# Nanobody mutations against a putative phage repressor from Brachyspira

Target, the putative phage repressor (possibly a single domain): MINEYNYKKEIGARLKLYRETQKYNQKDFSSKLGIKQESLSRYESGNQSVPDEIKLKLSKENVNIDWLITGKGDMFINNSKKMNNDSDFNIFDSSDKKENEEWHGIYSKYLLEDSEPVQETIQKNINLIKVINADMKSNNVIQIPNELKNYEGKLVAVIQKGDDMEPIIKDSSIVLCDTEGYQGAGMYVIKINNIYMVKRISIKPNYYIIKSDNKLYDSFEVHIDDEQLKIGGKVRFVANVFY

Starting nanobody, numbered sequentially: QVQLQESGGGLVQAGGSLRLSCAASGGTNSLGEMAWFRQAPGKAREFAAGIDLDDGSTDYEDSVKGRFTISRDNAKNTMYLQMNSLKPEDTAVYYCAARPWLPVEDDDGEIIYLYWGKGTQVTVSS

This is the structural model for those sequences.
Amino acid sequence: MINEYNYKKEIGARLKLYRETQKYNQKDFSSKLGIKQESLSRYESGNQSVPDEIKLKLSKENVNIDWLITGKGDMFINNSKKMNNDSDFNIFDSSDKKENEEWHGIYSKYLLEDSEPVQETIQKNINLIKVINADMKSNNVIQIPNELKNYEGKLVAVIQKGDDMEPIIKDSSIVLCDTEGYQGAGMYVIKINNIYMVKRISIKPNYYIIKSDNKLYDSFEVHIDDEQLKIGGKVRFVANVFY
Amino acid sequence: QVQLQESGGGLVQAGGSLRLSCAASGGTNSLGEMAWFRQAPGKAREFAAGIDLDDGSTDYEDSVKGRFTISRDNAKNTMYLQMNSLKPEDTAVYYCAARPWLPVEDDDGEIIYLYWGKGTQVTVSS
């Protein structure tokens, strides 16, 4: 009788329920627990067991561990102190965190169904891509051209910050990219020294040439072996916003 | 396109050791994490160990912590899993997996590993 996967998945679902009841997204909750968001995602999906040290932290946060493990009893150790009506994430105050001008882009959820022809015929001409904002409460979709149907479920949404890619990409516009790294000259989402940006990239022997489309910004070169440069993926679609 | 290829699997007696390798190629500058998953017969695939490619931090499933060590070589294109003190319950197909540093999530908010190897069999006999 093999239900070990279901057991982990049930614990993960209760952990997710606790987090959602406390109005945390994964990013803020993982930061509160001192773990990476990816680890929390694995716990909540049941792909990885919740470590004992994390169970201890949850108990200190008023989580009833018997409930977490078995589903029995109340979610909280002390029901008289349910802290679900105040904005605890104002106390968490992620708005005061100083990120080195990192992008906090909106992630689009795209399901890749292996061999599943999920409305493949229906979507031949038009594909919808969800864009999920940071509050996890809305499902925005972006309709993409049929020419990009092979990227359905494989695109990441990023919000352009600033005017450095004007006129091609306006400030606050939605940029969709793949995750395949450098694929020849074009526009890319990249990271240098933990600073995310959209740039036009081409290559010389031993160097990437990094350009802003706005001529007020200088181009520069980065050696292809420079470990501070990460190339995420090629820009495939832009939804410009004009104000 | 990122491709992952495992090697190093095999048959070993309980208490023994194996070292798995995963070679990555094709656009590896786009990767943010590499991991080992395993799937025992009749069971769901589960996370075993992972390494963040930006800061080098590691994570382990509790059942392997202290016995398995994940690492990467100087070239950063190859990840290793050193498996010590092997038990019969470690018998599984071991998969190398990777995700881009730009996180892709499914509809349920789960972060998706986009790239997978074909797997390598590890069998631990008593």

All structures, and every judgement of whether a mutation raised, lowered or preserved binding, were computed rather than measured.

## Contacts across the three CDR loops

Trial 1 made Leu102→Pro and Val104→Ala in CDR3. Leu102 had rested against target Val156, Val189 and Gly232, while Val104 grazed target Gly153, Val156 and Thr179. The modelled variant seemed to bind less strongly than the working design, here the starting nanobody. It could not be placed reliably. Both mutations removed nonpolar surface, and proline may also have strained the loop.

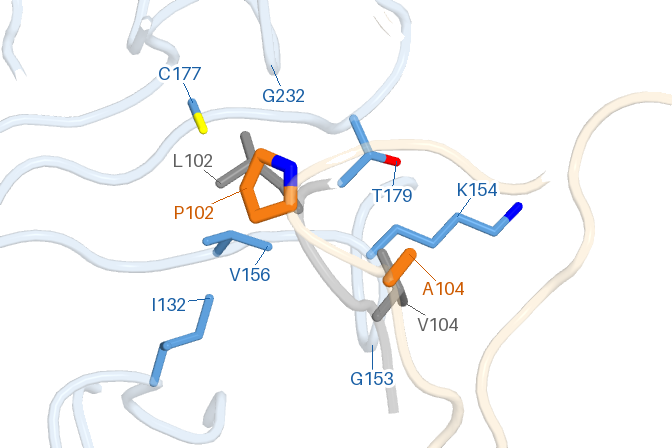
Leu102→Pro and Val104→Ala near target Val156, Thr179 and Gly232, with old side chains gray, new ones orange and target residues blue. Throughout, dashed lines are the polar contacts of just the one model drawn; the text follows the consensus of the predictions, so the two can differ.

Trial 2 made Asn29→Tyr in CDR1, where asparagine had hydrogen-bonded to the target's Leu229 backbone and touched its Lys230. In silico, affinity was about the same, and the mutation was not kept. Tyrosine only brushed this patch, while binder Asp54 gained a salt bridge to target Lys230, possibly offsetting the lost bond.

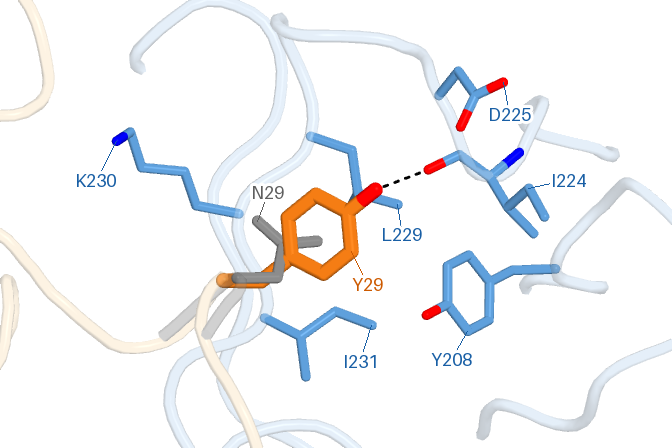
Asn29→Tyr near target Tyr208, Leu229 and Lys230.

Trial 3 made Asp55→His in CDR2, replacing a salt-bridge partner of target Lys36. This binder was predicted to hold the target much like the working design, which was retained. Histidine found no stable contact, and binder Glu110 left target Ser45, but the Asp54 bridge appeared again. One charge pair may have replaced another.

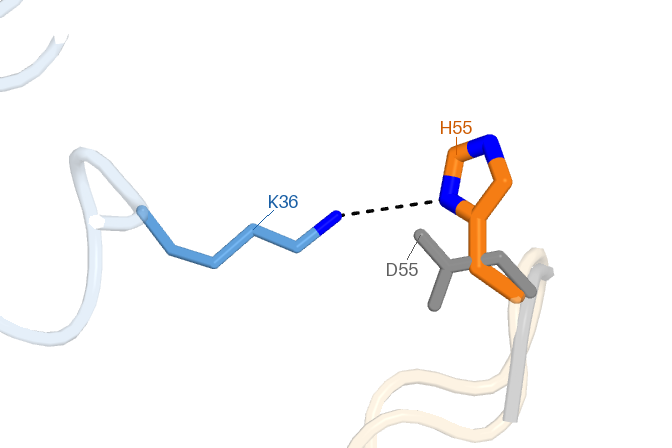
Asp55→His beside target Lys36.

Trial 4 combined Asp55→Tyr, at the same salt bridge, with Trp101→Tyr in CDR3. Tryptophan had lain against target Ile190, Lys191, Tyr196 and Lys230 through Gly232. Under these mutations, the computed interaction was strongly disfavoured, and both were dropped. No dependable pose emerged. Losing the Asp55 charge had already been tolerated, so a poor fit of one or both tyrosines seemed the likelier cause.

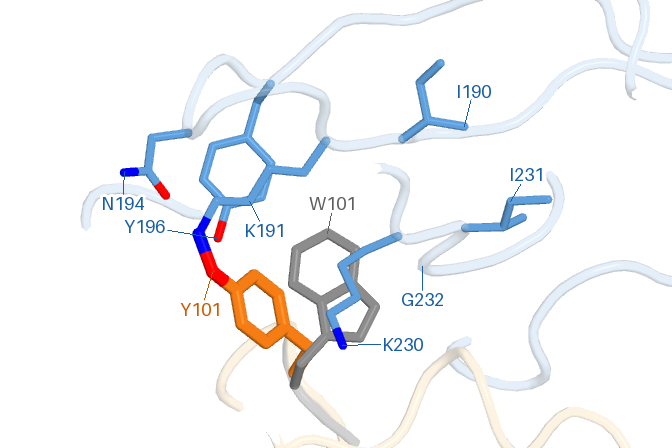
Trp101→Tyr among target Ile190, Lys191, Tyr196 and Lys230.

Trial 5 paired Asp59→Asn in CDR2 with Leu102→Val at the target's Val156 and Val189 patch. Asp59 had formed a salt bridge with target Arg42 and hydrogen bonds with target Ser39 and Gln48. With both made, recognition was expected to deteriorate sharply, so neither was kept. The complex was too uncertain to read. Neutralising the acid, shortening the leucine, or both could have been responsible.

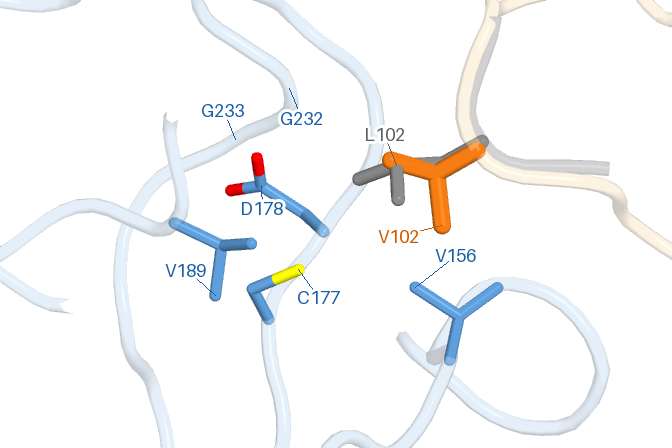
Leu102→Val near target Val156, Val189 and Gly232.

Trial 6 made Gly27→Val and Asn29→Asp in CDR1. Glycine had skimmed target Glu180, and asparagine had met target Leu229 and Lys230. Predicted target engagement was comparable to that of the working design, which stood. Val27 remained peripheral and Asp29 had no lasting partner, again suggesting that the asparagine's contacts were dispensable. Elsewhere, binder Val104 reached target Lys154, while binder Tyr115 lost its bond to the target's Thr179 backbone.

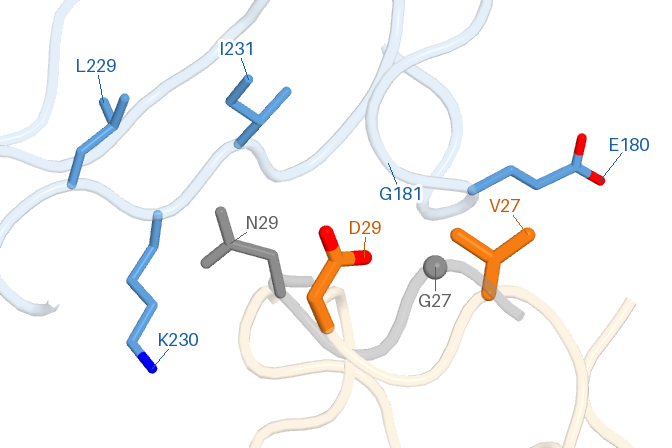
Gly27→Val and Asn29→Asp near target Glu180, Leu229 and Lys230.

Trial 7 made Asp55→Asn, swapping the acid facing target Lys36 for a similarly sized amide. The variant seemed, in the model, to bind about as strongly as the working design and was set aside. Asn55 held no steady contact, and binder Asp54 again paired with target Lys230. As with histidine, the Asp55 bridge appeared replaceable.

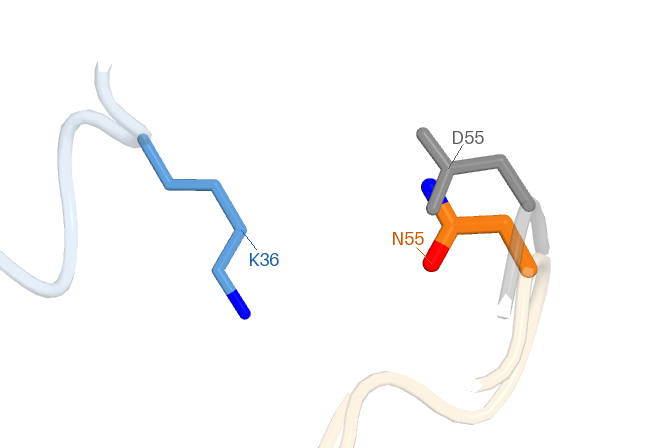
Asp55→Asn beside target Lys36.

Trial 8 made Asp59→Glu and, in CDR3, Gly109→Ser. Aspartate had linked target Ser39, Arg42 and Gln48, while glycine had lightly touched target Gln26 and Lys109. In silico, the pair lowered affinity and was discarded. No trustworthy pose was available. Glutamate preserved the charge but may have been too long for the polar network, or serine may have hindered a turn that glycine allowed.

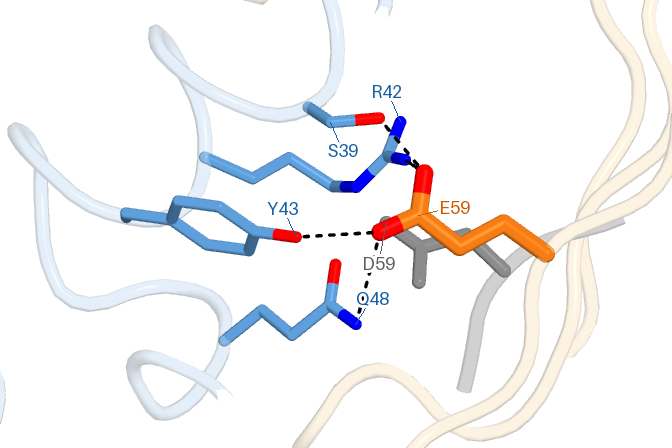
Asp59→Glu among target Ser39, Arg42 and Gln48.

## The surface around target Gly232

Trial 9 made Trp101→Ile and Asp108→Tyr in CDR3. Tryptophan had spanned the target strands bearing Lys191, Tyr196 and Gly232, and the Asp108 backbone had bonded to target Lys16. For this pair, predicted binding was much like that of the working design, which stayed. Ile101 touched target Lys191 and Lys230 and made a backbone hydrogen bond to target Tyr196. Tyr108 kept its backbone bond, which needed no particular side chain. A new salt bridge from binder Glu110 to target Lys16 may have compensated for the reduced packing.

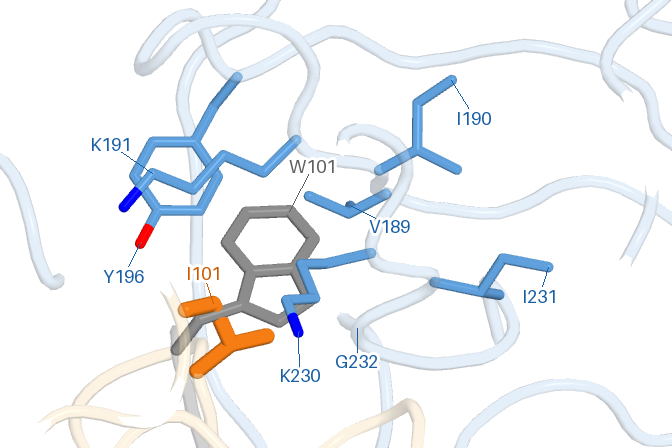
Trp101→Ile among target Lys191, Tyr196 and Lys230.

Trial 10 made Ser30→Leu in CDR1. Serine had hydrogen-bonded to the target's Thr179 backbone and sat against its Gly232. Under this mutation, the modelled interaction was disfavoured, so serine stayed. The binder's placement was uncertain, but leucine lacks a hydroxyl and was probably too bulky so near the target backbone.

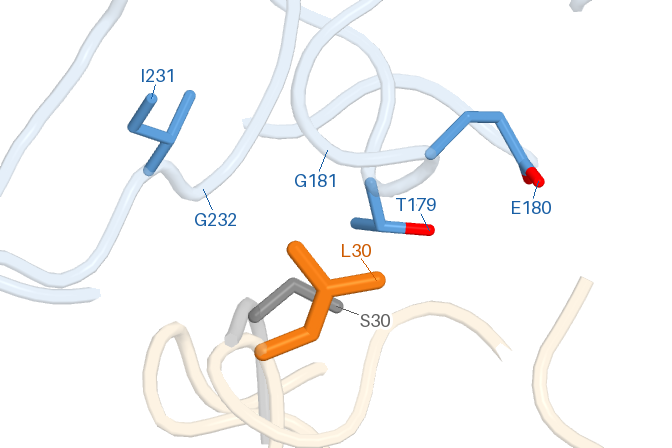
Ser30→Leu near target Thr179 and Gly232.

Trial 11 made Leu102→Arg alone, at the contact with target Val156, Val189 and Gly232. With arginine there, recognition was predicted to deteriorate greatly, and leucine was retained. No credible pose resulted. A long, charged side chain would likely be costly to bury against valines, which cannot replace its bonds to water.

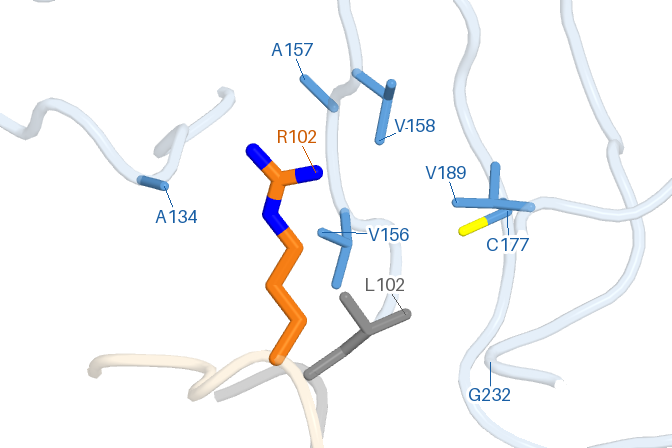
Leu102→Arg among target Val156, Val158 and Val189.

Trial 12 combined Ser30→Ile and Leu102→Tyr, replacing two residues that had both touched target Gly232. The computed effect was reduced engagement, and the working design was unchanged. Ile30 lay against target Thr179, Ile231 and Gly232 without serine's hydrogen bond, and Tyr102 retained only target Val156. Binder Pro100 and Tyr115 each lost a contact with target Thr179, suggesting that added bulk at either position had displaced CDR3.

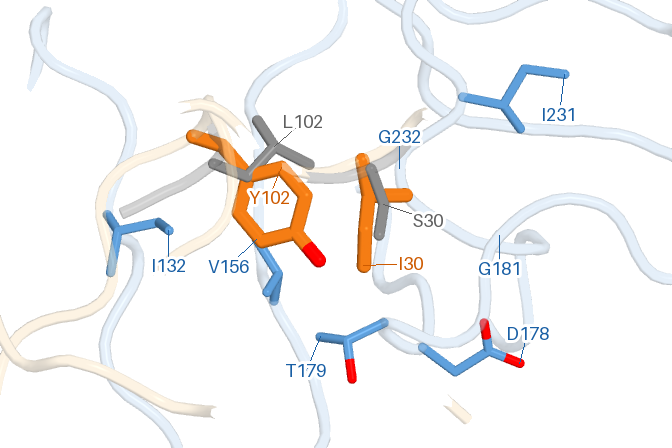
Ser30→Ile and Leu102→Tyr near target Val156, Thr179 and Gly232.

## The target's Gln37 helix and the strands facing CDR3

Trial 13 made Asp52→Glu in CDR2 and Asp106→Met in CDR3. Asp52 had formed a salt bridge with target Lys36, while Asp106 scarcely reached target Lys109. The variant seemed to match the working design in predicted strength and was not adopted. Glu52 touched target Lys36 without the bridge and sat near the like-charged target Glu38. Met106 only grazed target Gln26, Gln37 and Ser41. The contacts did not explain why the poorer charge pairing was tolerated.

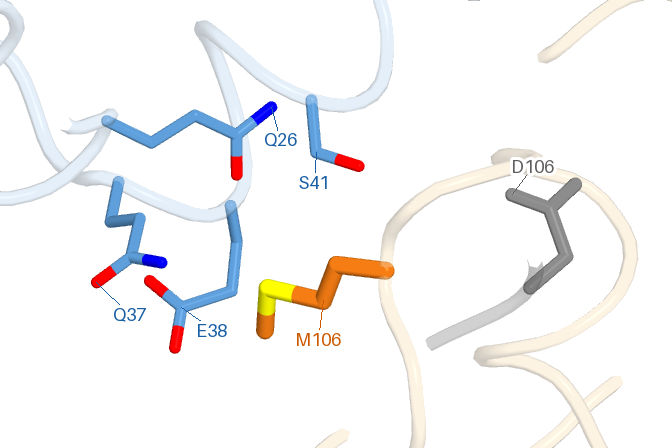
Asp106→Met near target Gln26, Gln37 and Ser41, with the old binder laid onto the new pose.

Trial 14 made Val104→Ile and Glu110→Thr in CDR3. Valine had only skimmed target Gly153, Val156 and Thr179, and glutamate had leaned on target Ser45. In silico, affinity rose, and both mutations entered the working design. Ile104 settled against target Lys154, Val156 and Thr179, while Thr110 lightly met target Ser41 and Ser45. The backbone of binder Leu31 also gained a hydrogen bond to target Lys230. Isoleucine's extra carbon plausibly filled a gap, although removing the glutamate could also have helped.

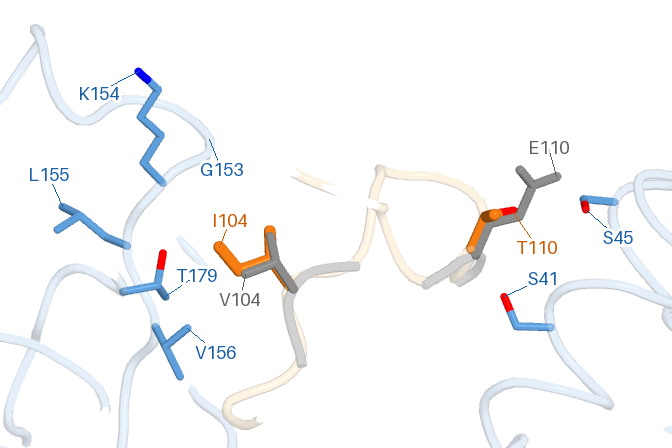
Val104→Ile and Glu110→Thr with target Lys154, Val156, Thr179 and Ser45.

Trial 15 made Glu105→Tyr in CDR3, where glutamate had hydrogen-bonded to target Gln37 in the updated working design. This binder was predicted to hold the target more tightly, and the mutation was carried forward. Tyrosine packed against target Gln37 and Ser41, and the backbone of binder Gly109 gained a bond to that serine. Some packing was lost, including that of Ile104 on target Val156. The ring probably covered the helix surface better than the flexible acid had.

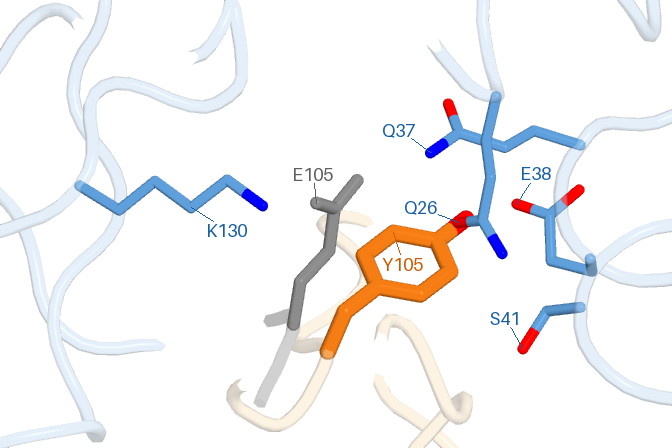
Glu105→Tyr near target Gln37, Glu38 and Ser41.

Trial 16 made Trp101→Phe, where tryptophan had contacted target Ile190, Lys191, Tyr196, Lys230 and Gly232. Under this mutation, the predicted interaction was essentially unaffected, and tryptophan stayed. Phenylalanine kept most of those partners, exchanging target Ile190 for Ile231. A smaller nonpolar ring apparently sufficed.

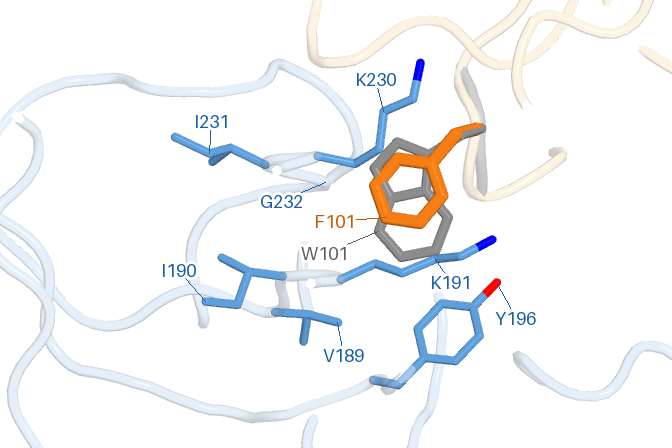
Trp101→Phe among target Lys191, Tyr196, Lys230 and Ile231.

## The whole interface

The best design carried Val104→Ile, Glu105→Tyr and Glu110→Thr. It was predicted to bind far better than the starting nanobody, with moderate confidence in the modelled interface.

Final sequence: QVQLQESGGGLVQAGGSLRLSCAASGGTNSLGEMAWFRQAPGKAREFAAGIDLDDGSTDYEDSVKGRFTISRDNAKNTMYLQMNSLKPEDTAVYYCAARPWLPIYDDDGTIIYLYWGKGTQVTVSS

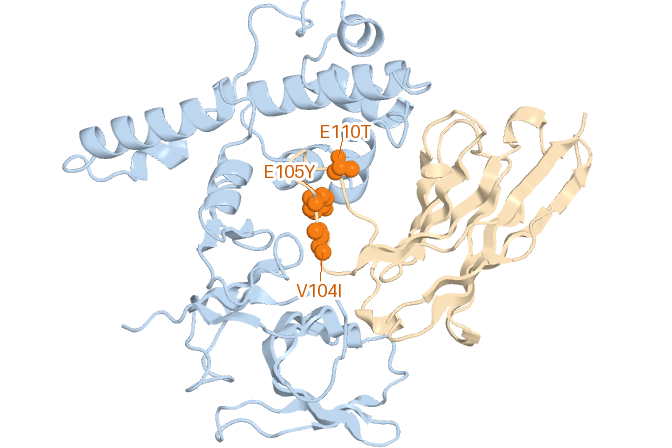
The final complex, with the target pale blue, the binder pale orange and side chains differing from the start as orange spheres.

The predictions favoured nonpolar CDR3 side chains against the target's strands: leucine at 102, and tryptophan or phenylalanine at 101, where isoleucine was also tolerated in a double mutation. They also favoured tyrosine at 105 against the target's Gln37 helix, Ile104 together with Thr110, and a small serine at 30. Binder Glu33 and Asp59 paired with target Arg42, and framework Glu46 and Glu61 with target Lys8, though none of these acids was tested alone. Binder positions 29 and 55 accepted some substitutions without gain.

The clearest changes to avoid were arginine at 102 and leucine at 30. Other replacements at those positions, either change at 59, and tyrosines at both 55 and 101 also lowered predicted binding, but only in pairs whose individual effects remained unresolved.